# Design review: a minibinder against a Clostridiaceae acyl carrier protein

The target is an acyl carrier protein from Clostridiaceae.

Target sequence: MEYKVKEIISEYLGIEVRDIGLDMDIVEDLGINSYDIVSIVGKFEEEFDIEIPEKDIRLFKTVGDVVNYFMEKK

Starting binder sequence: SSKEAIVEEVRRFMREQFRKTLDPEAVMEPVLSRYSHLFNGAEKERGRRLGRIISVLAEGGLARSPREMIDGAIRAFADHLREVLSQ

In silico complex, binder last:
């Protein structure tokens, strides 16, 4: 799960998976804006074949939050 | 191209709506109403969802600024519209 989440972020931002830490803030450390978040959410939905409720997106502060979210949805 | 001319018209209309309200969810209704002939039901609902996602981000303090939020909403909807027009 962790690798798949990092792989999607890596492909979107053009950075290496090994450079993505679980404690990184999605906005402050990765520089992701509101357009980016909309796009990346869509890529996660395709990869994991689910629809993410809008209320849950606000929980995505760090990369680790995202990983934990999808670990719970398995 | 005519596709990009349509996209630019819709972007301008969205900017006009954002002059009235900063709520992206609220902006989507007049946009989808005015341009309803371009979208099927599922495509309209996807547009509403884009607005809801960005409204949640703004409420949670994840939007960097009102300008960034507006630009993001318009770009996301423009990409959705380009996809719709590519059918």
């Amino acid at each position: 799960m962790e690798y798949k989440v990092k792989e999607i972020i890596s492909e979107y931002l053009g950075i290496e998976v090994r450079d993505i830490g679980l404690d990184m803030d999605i906005v402050e450390d990765l520089g992701i804006n509101s357009y980016d978040i909309v796009s990346i959410v869509g890529k996660f939905e395709e990869e994991f074949d689910i629809e993410i409720p809008e209320k849950d997106i606000r929980l995505f502060k760090t990369v680790g939050d995202v990983v934990n979210y999808f670990m719970e949805k398995k | 191209s005519s596709k990009e001319a349509i996209v630019e018209e819709v972007r301008r209309f969205m900017r006009e709506q954002f002059r009235k309200t900063l709520d992206p969810e609220a902006v989507m209704e007049p946009v989808l109403s005015r341009y309803s002939h371009l979208f099927n039901g599922a495509e309209k609902e996807r547009g509403r969802r884009l607005g809801r996602i960005i409204s949640v981000l703004a409420e949670g303090g994840l939007a960097r600024s009102p300008r960034e939020m507006i630009d993001g909403a318009i770009r996301a909807f423009a990409d959705h519209l380009r996809e719709v027009l590519s059918q």

None of these binders has been made or tested, so all structures and binding effects are predictions.

## R52M/I53A/R75E/D79N

The first design, R52M/I53A/R75E/D79N, ranks far lower than the starting binder, which remains the working design. In the starting complex, binder R52 forms a salt bridge with target E54, and I53 rests against target V38 and I57. On binder helix 4, R75 and D79 both meet target Y35, D79 through a hydrogen bond. The variant cannot be placed reliably on the target. Losing a charge pair and hydrophobic bulk is a plausible cause, but the four changes cannot be separated.

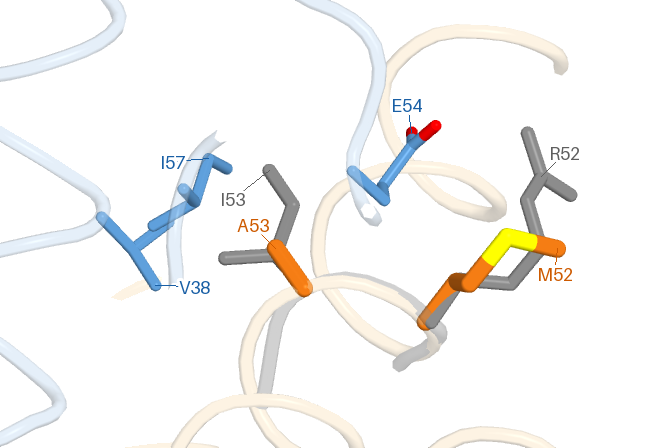
Binder changes I53A and R52M near target V38, E54 and I57, with old side chains in gray, new ones in orange and target residues in blue. In every panel, a dashed line is a polar contact in that particular model; only those that persist from model to model count as bonds in the text.

## L57I

With L57I, on helix 3, the binder is predicted to bind much more tightly. Leucine and isoleucine both lie against target S34 and I37. The new contacts appear elsewhere along the helix, where binder R49, I53 and V56 now pack against target E51, E54 and K55, respectively. Isoleucine branches closer to the backbone, and that shape may let the whole helix seat better. This becomes the working design.

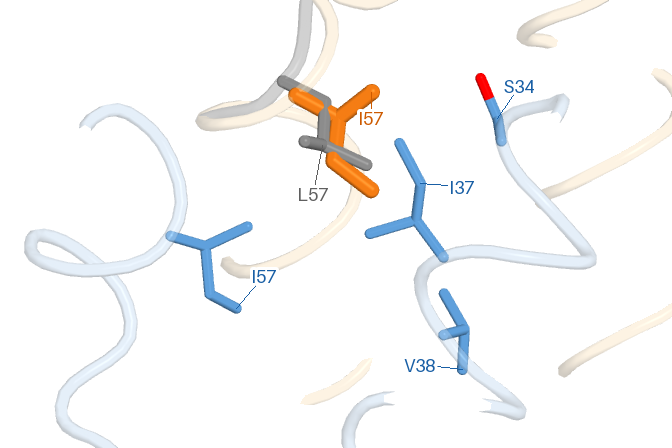
Binder change L57I beside target S34, I37, V38 and I57.

## L62Y

L62Y, in the loop after helix 3, is predicted to destabilize the complex greatly and is not kept. Leucine touches target V27 and I37. Tyrosine retains both, reaches target R58, F60 and K61, and hydrogen-bonds to the target backbone at I57, R58 and F60. Binder A76 also picks up target Y35. These added contacts do not explain the result, though burying a polar hydroxyl could carry a cost.

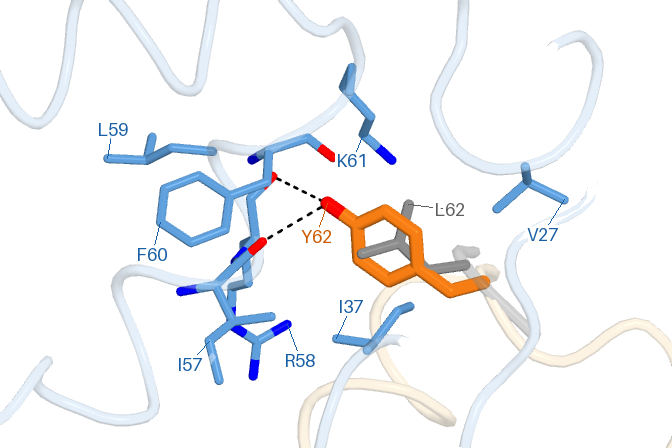
Binder change L62Y among target V27, I37 and residues I57 through K61.

## R52H/I57L/R64A/E68K

Predicted binding is sharply reduced by R52H/I57L/R64A/E68K, and the working design stands. The set undoes the favorable isoleucine and replaces the arginine paired with target E54. It also removes binder R64, which hydrogen-bonds to the backbone of target V27, and reverses the charge of binder E68, a hydrogen-bond partner of target S34. No dependable binding geometry emerges. The return to leucine probably contributes, given the earlier single change, while the share of the others is unknown.

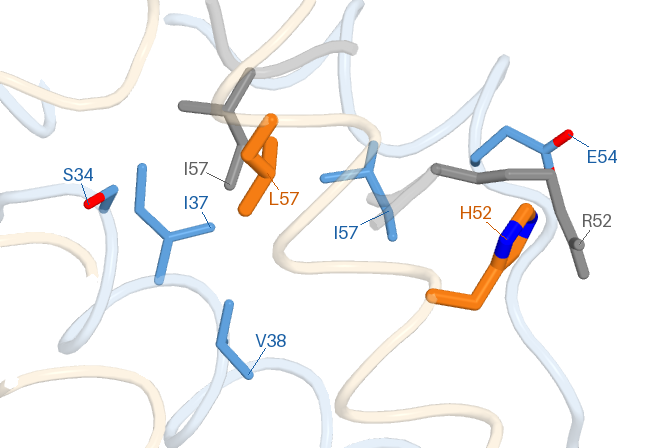
Binder changes I57L and R52H with target S34, I37, V38, E54 and I57.

## R49T/I54L/L62F/R75W

The design carrying R49T/I54L/L62F/R75W is predicted to bind far more weakly and is set aside. In the working design, binder R49 forms salt bridges with target E45, E51 and E54 and hydrogen-bonds to the backbone of target I52. Short, neutral threonine is unlikely to replace that network. The other changes alter side chains facing target V38, V27, I37 and Y35. The variant's position on the target is uncertain, and no single change can be blamed.

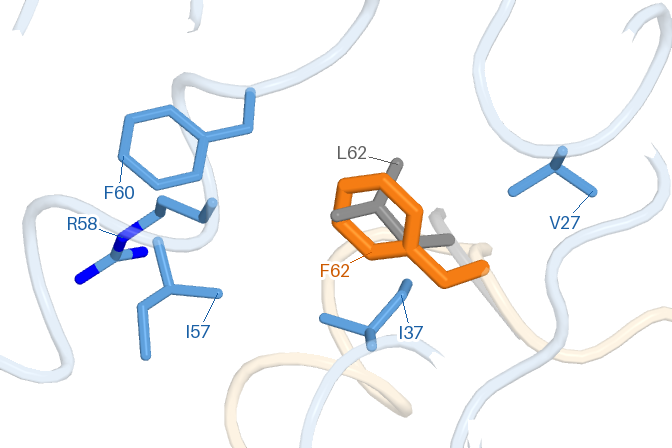
Binder change L62F near target V27, I37, I57, R58 and F60.

## D79I

On its own, D79I on helix 4 ranks far lower than the working design. Aspartate lies against target Y35 and hydrogen-bonds to it, whereas the isoleucine variant has no well-defined complex. Isoleucine could in principle pack against a tyrosine ring, but its side chain cannot form a hydrogen bond. The polar interaction therefore seems to help anchor this helix, and D79 stays.

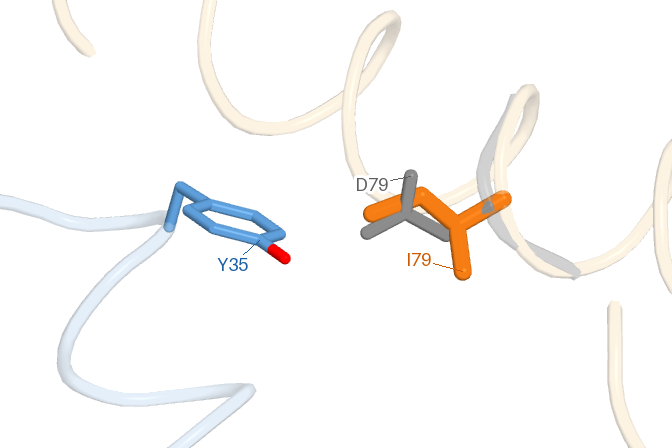
Binder change D79I next to target Y35.

## E68D

E68D, also on helix 4, improves predicted binding and joins the working design. Both acids touch target S34 and hydrogen-bond to its side chain and backbone, while glutamate's contact with target N33 is absent from this aspartate model. No partner is gained. Aspartate is one methylene shorter, so it may hold the same hydrogen bonds with better geometry or less loss of flexibility.

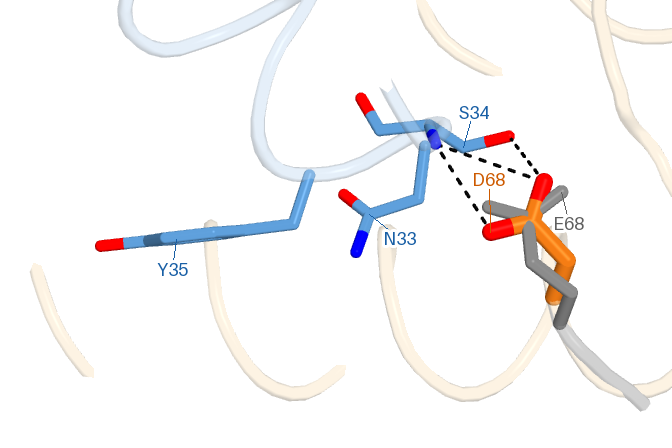
Binder change E68D alongside target N33, S34 and Y35.

## R49L/R52L/V56T/G72P

Together, R49L/R52L/V56T/G72P are predicted to destabilize the complex severely, and none is carried forward. The leucines remove both positive charges paired with the target's glutamates. Threonine adds a hydroxyl where binder V56 meets target E54, K55 and R58. Binder G72 only grazes target S34 and Y35, but a proline there could distort helix 4. Any of these might matter, and the modelled placement is too uncertain to distinguish them.

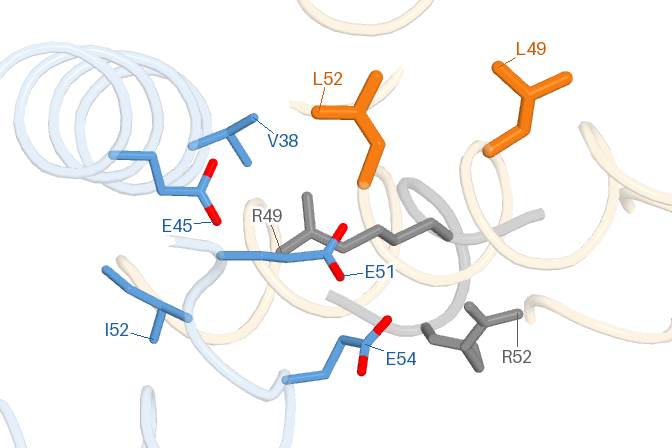
Binder changes R49L and R52L, laid onto the working design's pose, near target V38, E45, E51, I52 and E54.

## R19A

With R19A, predicted binding is essentially unchanged. This position on binder helix 1 makes no lasting contact with the target as either arginine or alanine. Its positive charge appears dispensable for the interface, and the working design keeps R19.

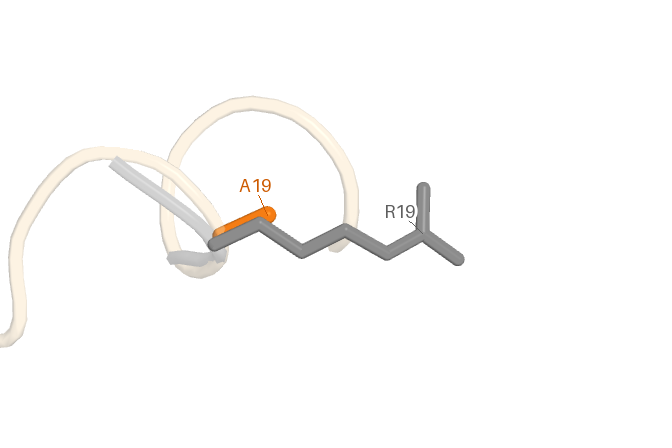
Binder change R19A, with no target residue close enough to draw.

## H37E

The H37E design ranks about level with the working design. On binder helix 2, neither histidine nor glutamate engages the target consistently, which probably explains why the added negative charge is tolerated. The change is not adopted.

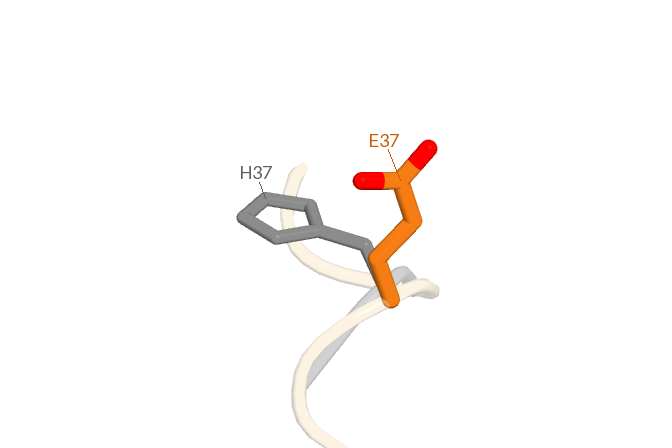
Binder change H37E, with no target residue within drawing range.

## A26E

A26E is predicted neither to stabilize nor to destabilize the complex appreciably. This helix 2 position also lacks a steady target partner before and after, so a larger, charged side chain seems to have little to disturb at the interface. The binder retains A26.

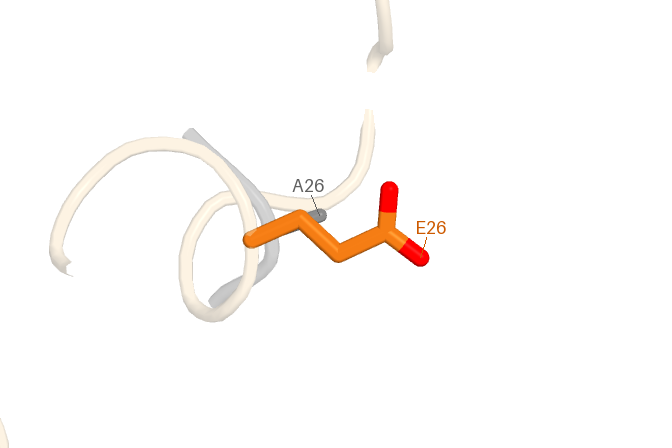
Binder change A26E, without any target residue near enough to show.

## L50I/I53M/G60A/L62F

The combination L50I/I53M/G60A/L62F is predicted to bind more tightly and becomes the working design. Binder I53 touches target E54 and I57, and the longer methionine adds target V38 and V41. Alanine at binder position 60 rests against target R58, which glycine only brushes. In the loop, L62 by now contacts target I37, I57 and K61, whereas F62 meets target V27, R58, F60 and K61.

There are losses too. Binder position 50 gives up a marginal contact with target V38, R49 stops packing against target E51 while keeping the salt bridge, and V56 leaves target R58. Fuller nonpolar packing is a reasonable explanation for the net gain, but no one change can take the credit. L62F also appears in an earlier set that ranks far lower, so its own effect is unresolved.

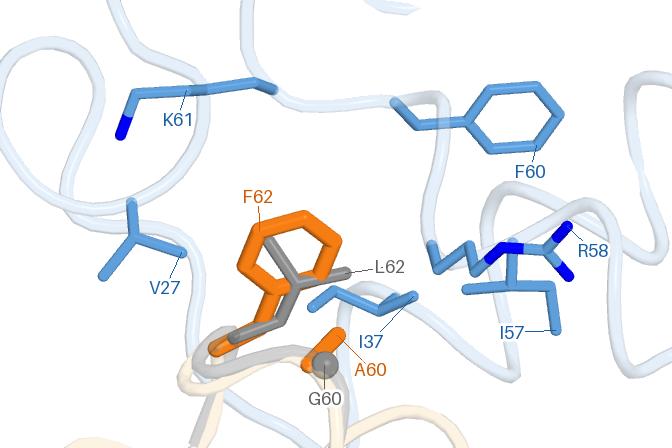
Binder changes L62F and G60A with target V27, I37, I57, R58, F60 and K61.

## D68S

Predicted binding is reduced by D68S, so the aspartate stays. In the working design, D68 touches target N33 and S34 and hydrogen-bonds to the side chain and backbone of S34. Serine hardly reaches either residue, and a new contact between binder I54 and target S34 evidently does not compensate. Since both acids make the hydrogen bonds, the site seems to need the reach or accepting strength of a carboxylate.

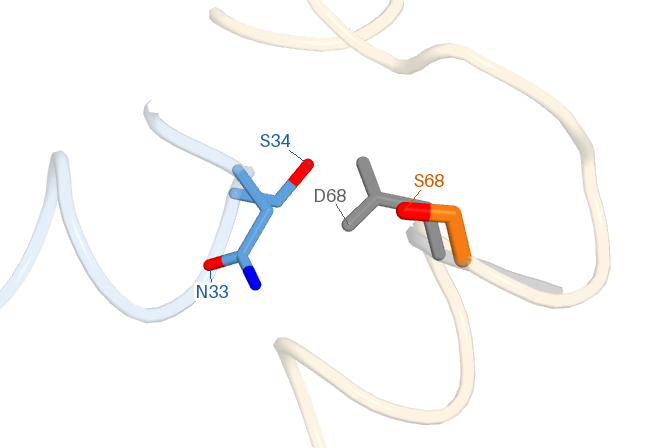
Binder change D68S beside target N33 and S34.

## I57V/R75K/A76Y/D79V

I57V/R75K/A76Y/D79V ranks much lower, leaving the working design as it is. Most contacts survive: binder V57 still meets target S34 and I37, and K75 and V79 remain against target Y35. Binder Y76 keeps alanine's contact with target V38 and adds Y35 and S39. The clear loss is the hydrogen bond from D79 to target Y35, which agrees with the D79I result. The smaller valine at 57, the lysine or the bulky tyrosine may also contribute.

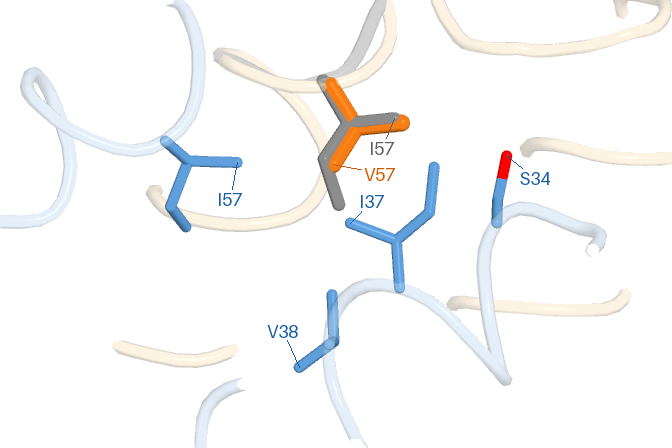
Binder change I57V near target S34, I37, V38 and I57.

## R49K/R52Q/I57V/A60R

A binder with R49K/R52Q/I57V/A60R is predicted to bind much more weakly and is not taken further. Lysine preserves the charge at position 49 but only skims target E51, and Q52 has no stable partner, so the salt bridges of both arginines disappear. V57 keeps target S34 and I37. Packing is lost between binder V56 and target K55, F62 and target R58, and D68 and target S34.

In exchange, target R58 gains a backbone hydrogen bond from binder R60, a salt bridge with E59 and contact with V56, while binder I54 reaches target S34. These gains apparently fall short of replacing the arginine network, although the changes are not isolated.

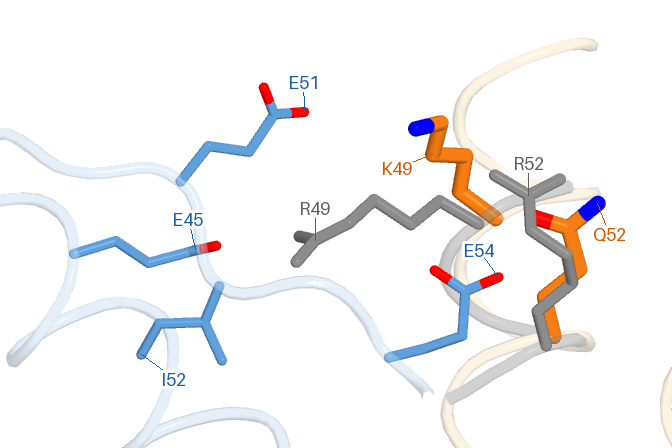
Binder changes R49K and R52Q with target E45, E51, I52 and E54.

## R52N/A63T/D68F/D79V

R52N/A63T/D68F/D79V greatly reduces predicted binding and is not adopted. It replaces the binder's salt-bridge partner for target E54 at position 52 and its hydrogen-bond partners for target S34 and Y35. Binder A63, in the loop, has only a glancing contact with target S34 to begin with. The variant yields no trustworthy arrangement on the target, plausibly because several polar anchors go at once.

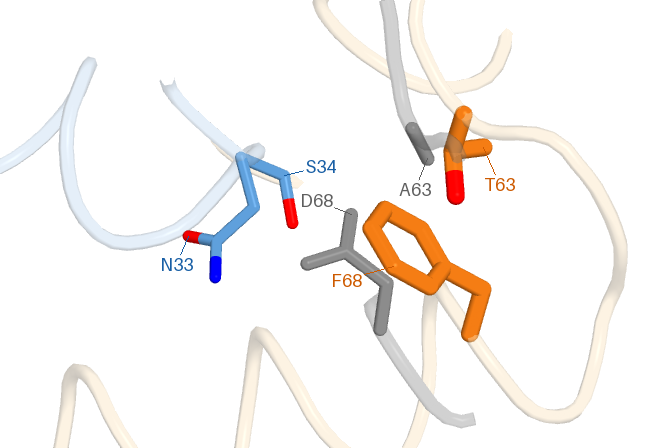
Binder changes D68F and A63T near target N33 and S34.

## L50I/I53M/L57I/G60A/L62F/E68D

The best design overall carries L50I/I53M/L57I/G60A/L62F/E68D. It ranks far higher than the starting binder, and its interface is predicted with confidence.

Final binder sequence: SSKEAIVEEVRRFMREQFRKTLDPEAVMEPVLSRYSHLFNGAEKERGRRIGRMISVIAEAGFARSPRDMIDGAIRAFADHLREVLSQ

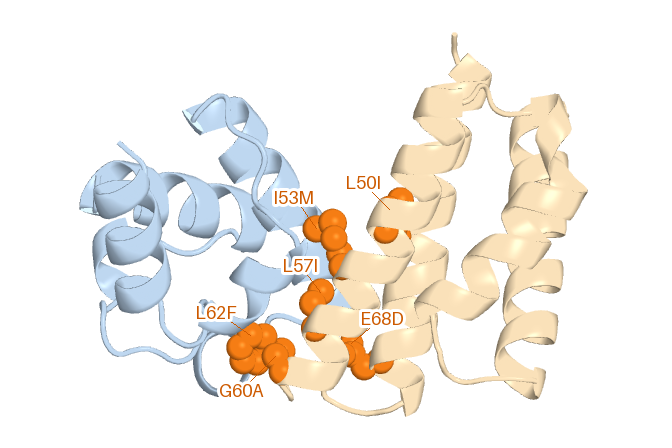
The whole final complex, with the target in pale blue, the binder in pale orange and side chains that differ from the start as orange spheres.

## What this target wants from a binder

The predictions favor a nonpolar center flanked by polar anchors. On binder helix 3, isoleucine at 57, against target S34 and I37, is strongly preferred to leucine. Valine there appears only in combinations that rank far lower. Binder M53, I54 and A76 cover target V38, with M53 extending to target V41 and I57, while V56 lies along target E54 and K55. Binder M53, A60 and F62 are supported as a group, together with I50.

Among the anchors, the predictions favor arginines at binder positions 49 and 52, facing the acidic patch of target E45, E51 and E54, though that evidence comes entirely from combined changes. Single changes support aspartate at 68 for target S34, ahead of both glutamate and serine, and aspartate over isoleucine at 79 for target Y35. Binder R75 also lies against Y35, and R64 hydrogen-bonds to the target backbone at V27 and G31, but neither is varied alone.

The predictions argue against tyrosine at binder position 62, against giving up either aspartate's hydrogen bonds, and against replacing several anchors together. Additional contacts alone do not ensure tighter predicted binding. The changes tried at binder positions 19, 26 and 37, outside the interface, make little difference.